Substitutions in a nanobody against ribosomal protein bS16

The target is bacterial small ribosomal subunit protein bS16: MITLAVRIRLSRIGRKHEAVFRMIAADSRNSRDGKFIEILGHYDPRRDPPKIELKEDRVLYWHKMGAKPTASSYSLIKKAGIELP

The starting nanobody, numbered sequentially like the target, is: EVQLVESGGGLVQPGGSLRLSCAASGFTFSELAMSWVRQAPGKGLEWVSYIWDDGSYTNYADSVKGRFTISRDNSKNTLYLQMNSLRAEDTASYYCARGPGSPEQLRVWGQGTLVTVSS

Modelled complex:
Amino acid sequence: MITLAVRIRLSRIGRKHEAVFRMIAADSRNSRDGKFIEILGHYDPRRDPPKIELKEDRVLYWHKMGAKPTASSYSLIKKAGIELP
Amino acid sequence: EVQLVESGGGLVQPGGSLRLSCAASGFTFSELAMSWVRQAPGKGLEWVSYIWDDGSYTNYADSVKGRFTISRDNSKNTLYLQMNSLRAEDTASYYCARGPGSPEQLRVWGQGTLVTVSS
């Protein structure tokens, strides 16, 4: 049985000069094509305070399945108050 | 078990000060961002302040900027809210919580501590 390598990462969804992001679970082999398995939430750093809306149960699920967050995703998960075991 | 326990509320006159504490247990407090929210009698929840896990970023609702200071002591697993120049409109139950400044995105809540500002 082949296990896919899955990453938790941020994908920019805003226009030029608009830094708005989605957090996604994605196959690490396709990281630049915008392909993803699941949307885990949204992040708007332009708001004060920043808008952070993550689906906690889905973040925890993919982490349990071995998905590795990028440094930026990990930082955001902690800022959302979600503890990764 | 995950717990957040607020304390330090009470009756105070306008212009007075109070310091609220929130004791955290059952999770890695030092790794998570925290907020204070409040609920005035008969009103909805209002976000008050937010602090990052390492304390390097703080932010406040406009209604409290310049009067309230959020801080944390990660060695004691404790979150603080220093409230100065209190006004009648600050009367509320104050709650600490894990997570960002939108109440619907907050994860874990304490029981609250009542602050009454009255002349």

All structures and binding effects here are predictions from modelled interfaces, not measurements.

Problem: Is predicted binding to the target worse or better with L32F+G99R?

Solution: Much worse. In the baseline, the best design so far, CDR1's L32 rests against target G81 and E83, while CDR3's G99 grazes target K79, A80 and G81. The variant cannot be placed reliably. Both new side chains are larger, so crowding is plausible. The starting design remains the baseline.

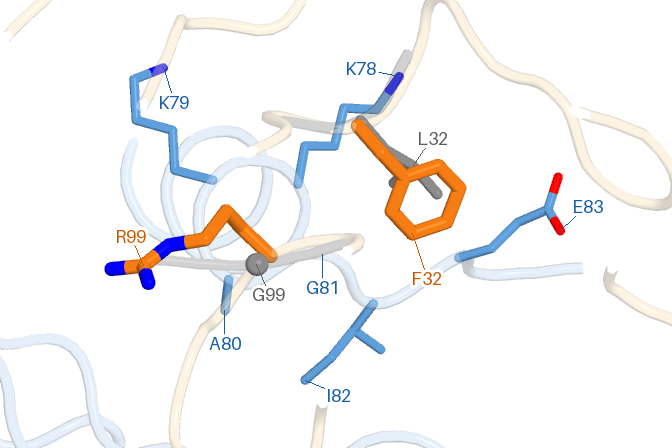
L32F+G99R is laid onto the baseline pose near target K78 to E83, with old side chains gray, new ones orange and target residues blue. Each close-up shows one of several predicted models, with close polar atoms joined by dashes; the text follows the consensus of the predictions, so the two can differ.

Problem: Is the effect of L32F+Y57K on predicted affinity positive, negative, or null?

Solution: Strongly negative. Besides enlarging binder L32, this removes CDR2's Y57, which hydrogen-bonds to target D48 and lies against P50. Lysine could in principle pair with the aspartate, but no dependable pose emerges to show it. Neither substitution is kept.

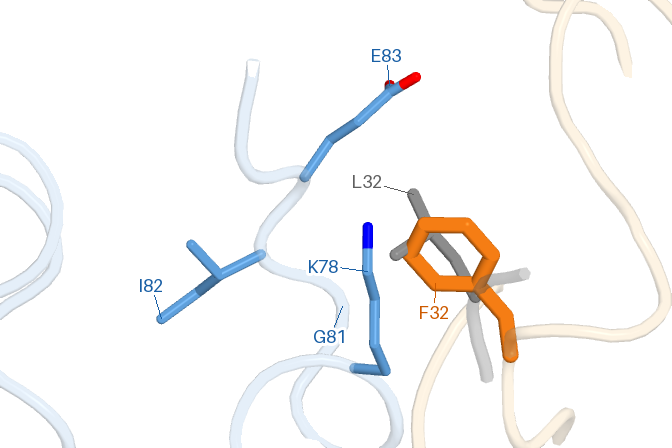
L32F is shown beside target K78, G81, I82 and E83.

Problem: If Y50F+R107K were the only difference from the baseline, would predicted binding remain the same?

Solution: No, it would fall sharply. CDR2's Y50 loses the hydroxyl that bonds to the target's K79 backbone. CDR3's R107 forms a salt bridge with target E56 and hydrogen-bonds to the L54 and A80 backbones, a network lysine may be unable to span. The variant's placement is uncertain, and the baseline stands.

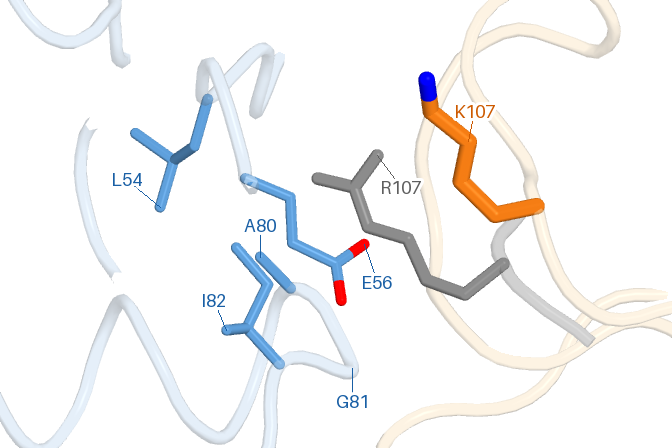
R107K is shown with target L54, E56, A80, G81 and I82.

Problem: Does F27V+L32V improve this binder's predicted affinity for the target?

Solution: No, it drops steeply. In CDR1, F27 only brushes target E83, while L32 lies against G81 and E83. Two smaller valines may leave the loop poorly supported, though there is no trustworthy pose to check. The pair is discarded.

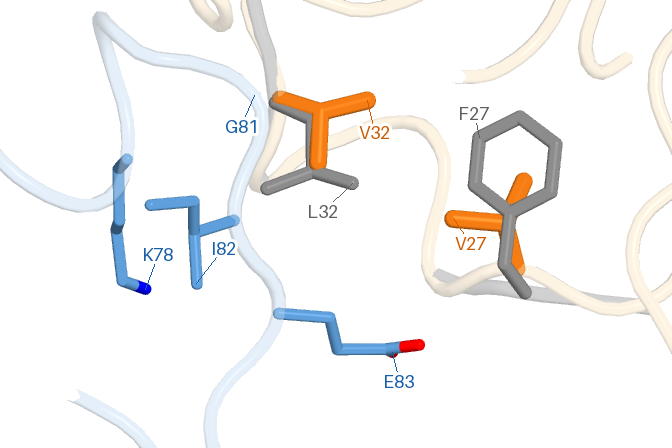
F27V+L32V is overlaid on the baseline pose near target K78, G81, I82 and E83.

Problem: Does G99M+R107N weaken predicted binding?

Solution: Yes, it does. In CDR3, methionine adds bulk where G99 skims target K79 to G81, and asparagine lacks the charge and reach that R107 brings to target E56. Either could matter, and the model settles on no clear arrangement. The baseline is unchanged.

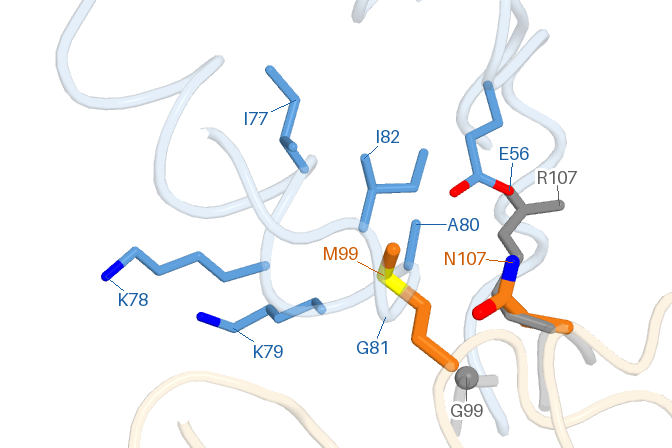
G99M+R107N is overlaid on the baseline pose beside target E56 and I77 to I82.

Problem: Does the W52E+G101I variant show enhanced predicted affinity over the baseline?

Solution: No, diminished. CDR2's W52 lies against target K79, and glutamate replaces that contact with a salt bridge. CDR3's G101 grazes target P49, but isoleucine finds no steady partner. Elsewhere, binder Y57 loses its bond to target D48, and binder R107 its L54 bond and close fit against E56. The new charge pair apparently cannot offset these losses, and the variant is dropped.

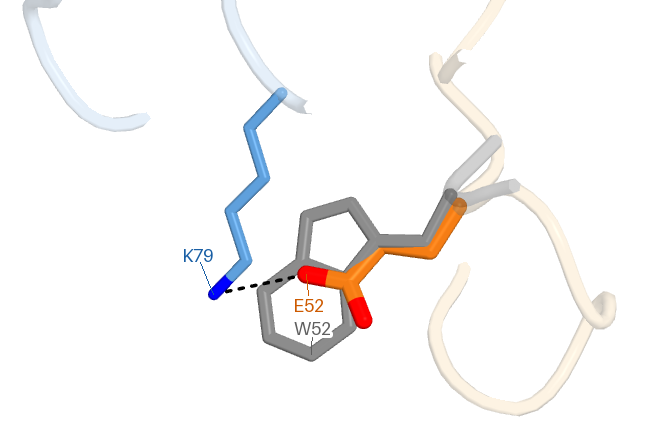
W52E is shown next to target K79.

Problem: Is binding predicted to be worse or better with W52Y+Y57K?

Solution: Far worse. These CDR2 substitutions shrink the ring against target K79 and remove the ring that meets target D48 and P50. Disturbing both contacts together may be too costly, but the pose is too uncertain to say. The baseline stays.

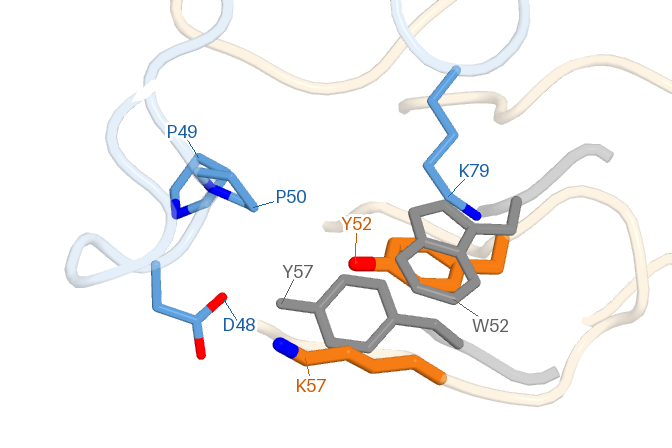
W52Y+Y57K is shown with target D48, P49, P50 and K79.

Problem: Is the computed effect of R98M+Q105F on affinity positive, negative, or null?

Solution: Strongly negative. In CDR3, R98 hydrogen-bonds to the target's G81 backbone, while Q105 bonds to the L54 backbone and rests on E53. Neither nonpolar replacement can donate such a bond, which may explain why no convincing pose appears. Both are set aside.

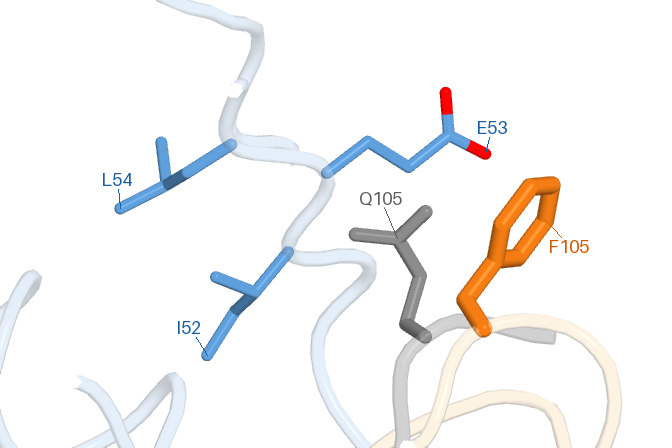
Q105F is laid onto the baseline pose beside target I52, E53 and L54.

Problem: If Y57K+P100I were the only difference from the baseline, would modelled binding remain the same?

Solution: No, it would increase greatly. CDR3's P100 touches target I52 and A80, whereas isoleucine nestles against P50, I52 and K79 and forms a backbone-to-backbone hydrogen bond with K79. Unlike proline, it has a backbone NH to offer. Binder K57 gives up tyrosine's contacts with target D48 and P50 and makes no lasting ones.

The surroundings shift too. Binder L32 gains contact with target K78, and binder Y50 with P49 and P50, while binder Y50, Q105 and R107 lose their bonds to the target's K79, L54 and A80 backbones, respectively. The contacts suggest that P100I drives the gain, although it is never tested alone. This variant becomes the baseline.

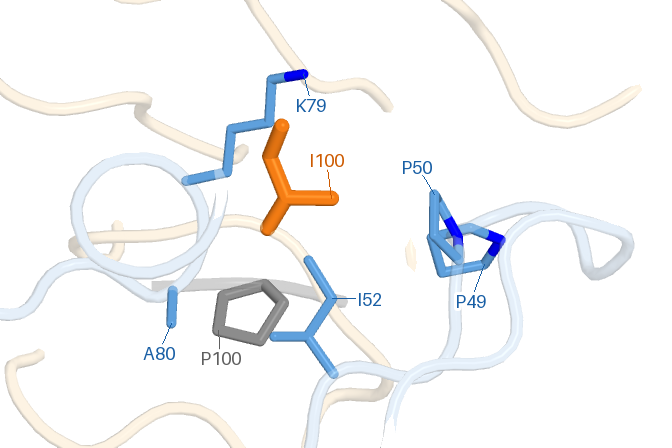
P100I is shown among target P49, P50, I52, K79 and A80.

Problem: Is A33K+N59I expected to improve affinity for the target?

Solution: No, affinity drops sharply. CDR1's A33 touches target K79, and lysine keeps the contact but brings like charges together. In CDR2, isoleucine cannot reproduce N59's hydrogen bond to target D48. Binder Y50 picks up a bond to D48 but leaves P50, while binder L32 and W52 lose touch with target E83 and K79, respectively. The baseline remains Y57K+P100I.

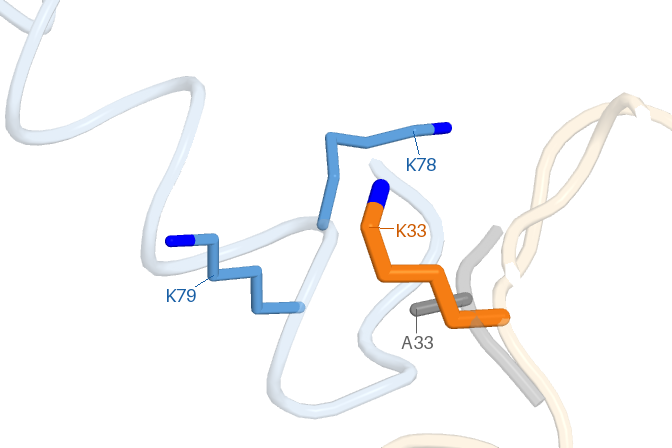
A33K is shown beside target K78 and K79.

Problem: Does N59F+R107N weaken computed binding?

Solution: Yes, greatly. Binder F59 leans on target D48 and P49 but gives up asparagine's hydrogen bond to D48. At binder position 107, the salt bridge with target E56 becomes a neutral hydrogen bond. Both acidic residues seem less well partnered, and the pair is not kept.

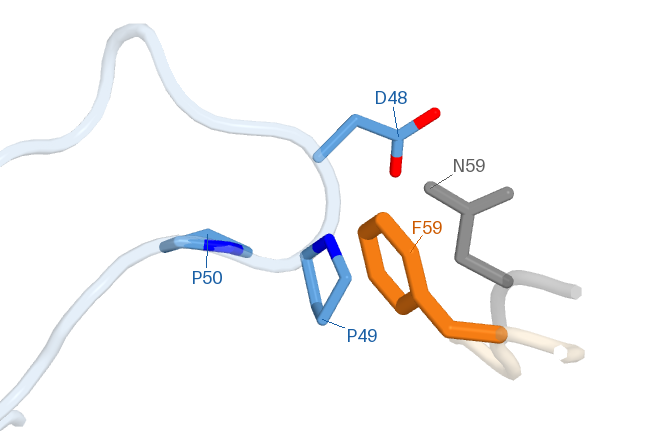
N59F is shown with target D48, P49 and P50.

Problem: Does the L32P+S102D variant show enhanced modelled affinity over the baseline?

Solution: No, greatly diminished. Binder L32 now spans target K78, G81 and E83, and proline would shorten that reach and constrain CDR1. CDR3's S102 only skims target R47, P49 and P50. No reliable pose shows what aspartate does there, so the cause stays open. The baseline holds.

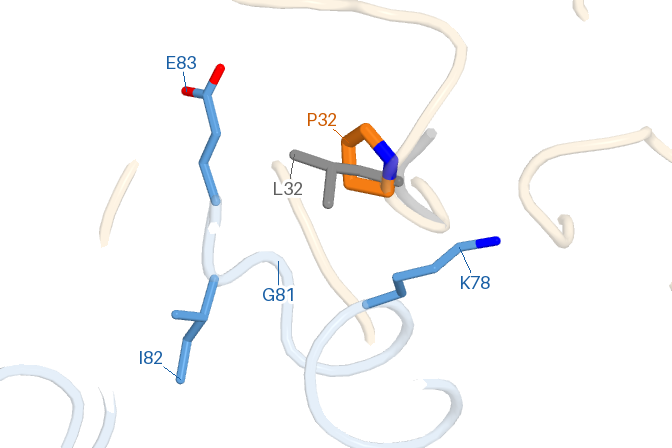
L32P is shown near target K78, G81, I82 and E83.

Problem: Is predicted binding worse or better with F27L+E31D?

Solution: Much worse. In CDR1, leucine grazes target E83 just as F27 does. Binder E31 brushes target K78, but aspartate sits near E83, where repulsion is plausible. Binder L32 loses contact with target K78, and binder I100 with I52, despite a new salt bridge from binder R98 to target E56. The variant is discarded.

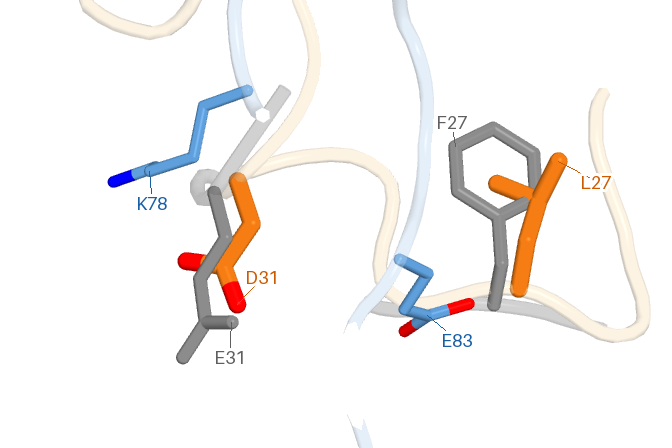
F27L+E31D is shown with target K78 and E83.

Problem: Is the effect of L32M+S102R on predicted affinity positive, negative, or null?

Solution: About null. Binder M32 keeps leucine's contacts with target G81 and E83 but not K78, and binder R102, like serine, hardly reaches the target. Binder E31 gains a salt bridge to target K78 as binder D53 loses one. Binder R98 settles against target G81, while binder T28 loses a bond to E83 and binder A33 leaves K79. These trades appear to cancel, and the baseline is retained.

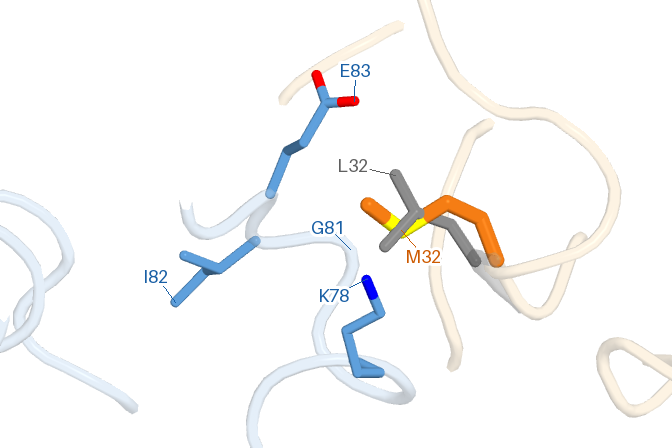
L32M is shown beside target K78, G81, I82 and E83.

Problem: If Y50F+R107S were the only difference from the baseline, would computed binding remain the same?

Solution: No, it would decrease. Binder F50 covers target P49 and P50 as tyrosine does. Binder S107 offers target E56 a hydrogen bond in place of a salt bridge, and binder I100 slips off target P50. The lost charge is a plausible cause, though not isolated. Neither substitution is kept.

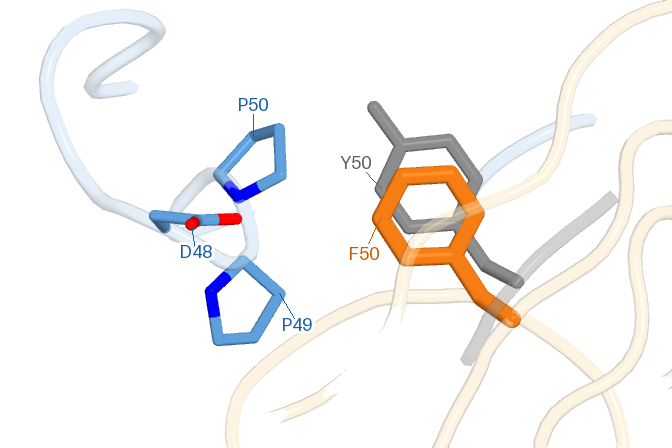
Y50F is shown with target D48, P49 and P50.

Problem: Does W52Y+Q105N improve predicted affinity for the target?

Solution: Yes, it improves. Binder Y52 preserves tryptophan's contact with target K79 and adds a hydrogen bond to it. In this baseline, binder Q105 bonds to target E53 and the I52 backbone; the shorter asparagine gives up those bonds but sits against both residues. Tyrosine's extra bond may help, yet W52Y+Y57K fares badly in the starting design, so context evidently matters. Both substitutions are carried forward.

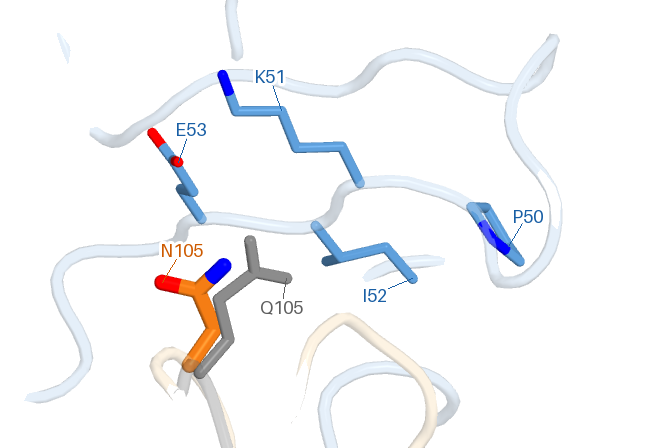
Q105N is shown beside target P50, K51, I52 and E53.

The best design overall carries W52Y+Y57K+P100I+Q105N. Its interface is modelled with confidence, and it is predicted to bind far better than the start.

Its sequence is: EVQLVESGGGLVQPGGSLRLSCAASGFTFSELAMSWVRQAPGKGLEWVSYIYDDGSKTNYADSVKGRFTISRDNSKNTLYLQMNSLRAEDTASYYCARGIGSPENLRVWGQGTLVTVSS

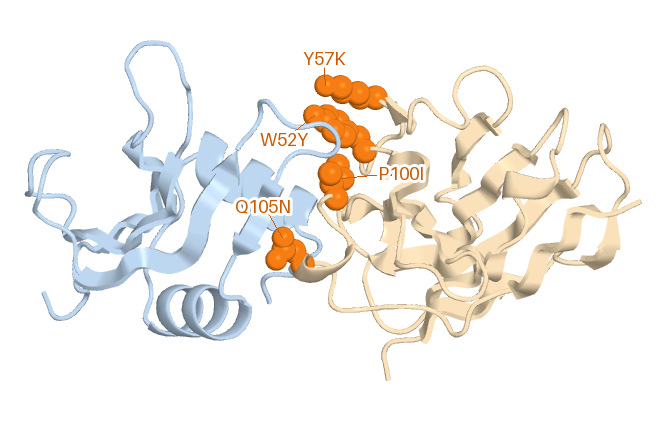
The final complex has the target in pale blue, the binder in pale orange and the substituted side chains as orange spheres.

Against this target, the predictions favor a branched hydrophobic residue at binder position 100, reaching target P50, I52 and K79 with its backbone bonded to K79. Around target K79 they favor a small binder A33 and an aromatic at 52 that can hydrogen-bond, with binder D53 pairing with neighboring K78. Binder W47 and Y50 cover the target's D48 to P50 loop, and N59 supplies a polar partner for D48.

Along target G81 to E83, the predictions favor leucine at binder position 32, with methionine tolerated, flanked by hydrogen bonds from binder T28 to E83 and binder R98 to the G81 backbone. A compact asparagine at binder 105 suits target I52 and E53, while position 57 need not contact the target once I100 is present. Keeping binder R107 is prudent, since every variant replacing it fares worse, although its salt bridge with target E56 is not seen in the final model.

The predictions disfavor variants with nonpolar residues at binder 59 or 98, bulk at 99, lysine at 33, aspartate at 31, or phenylalanine, valine or proline at 32. Because every variant pairs two substitutions, these preferences remain inferences about the individual positions.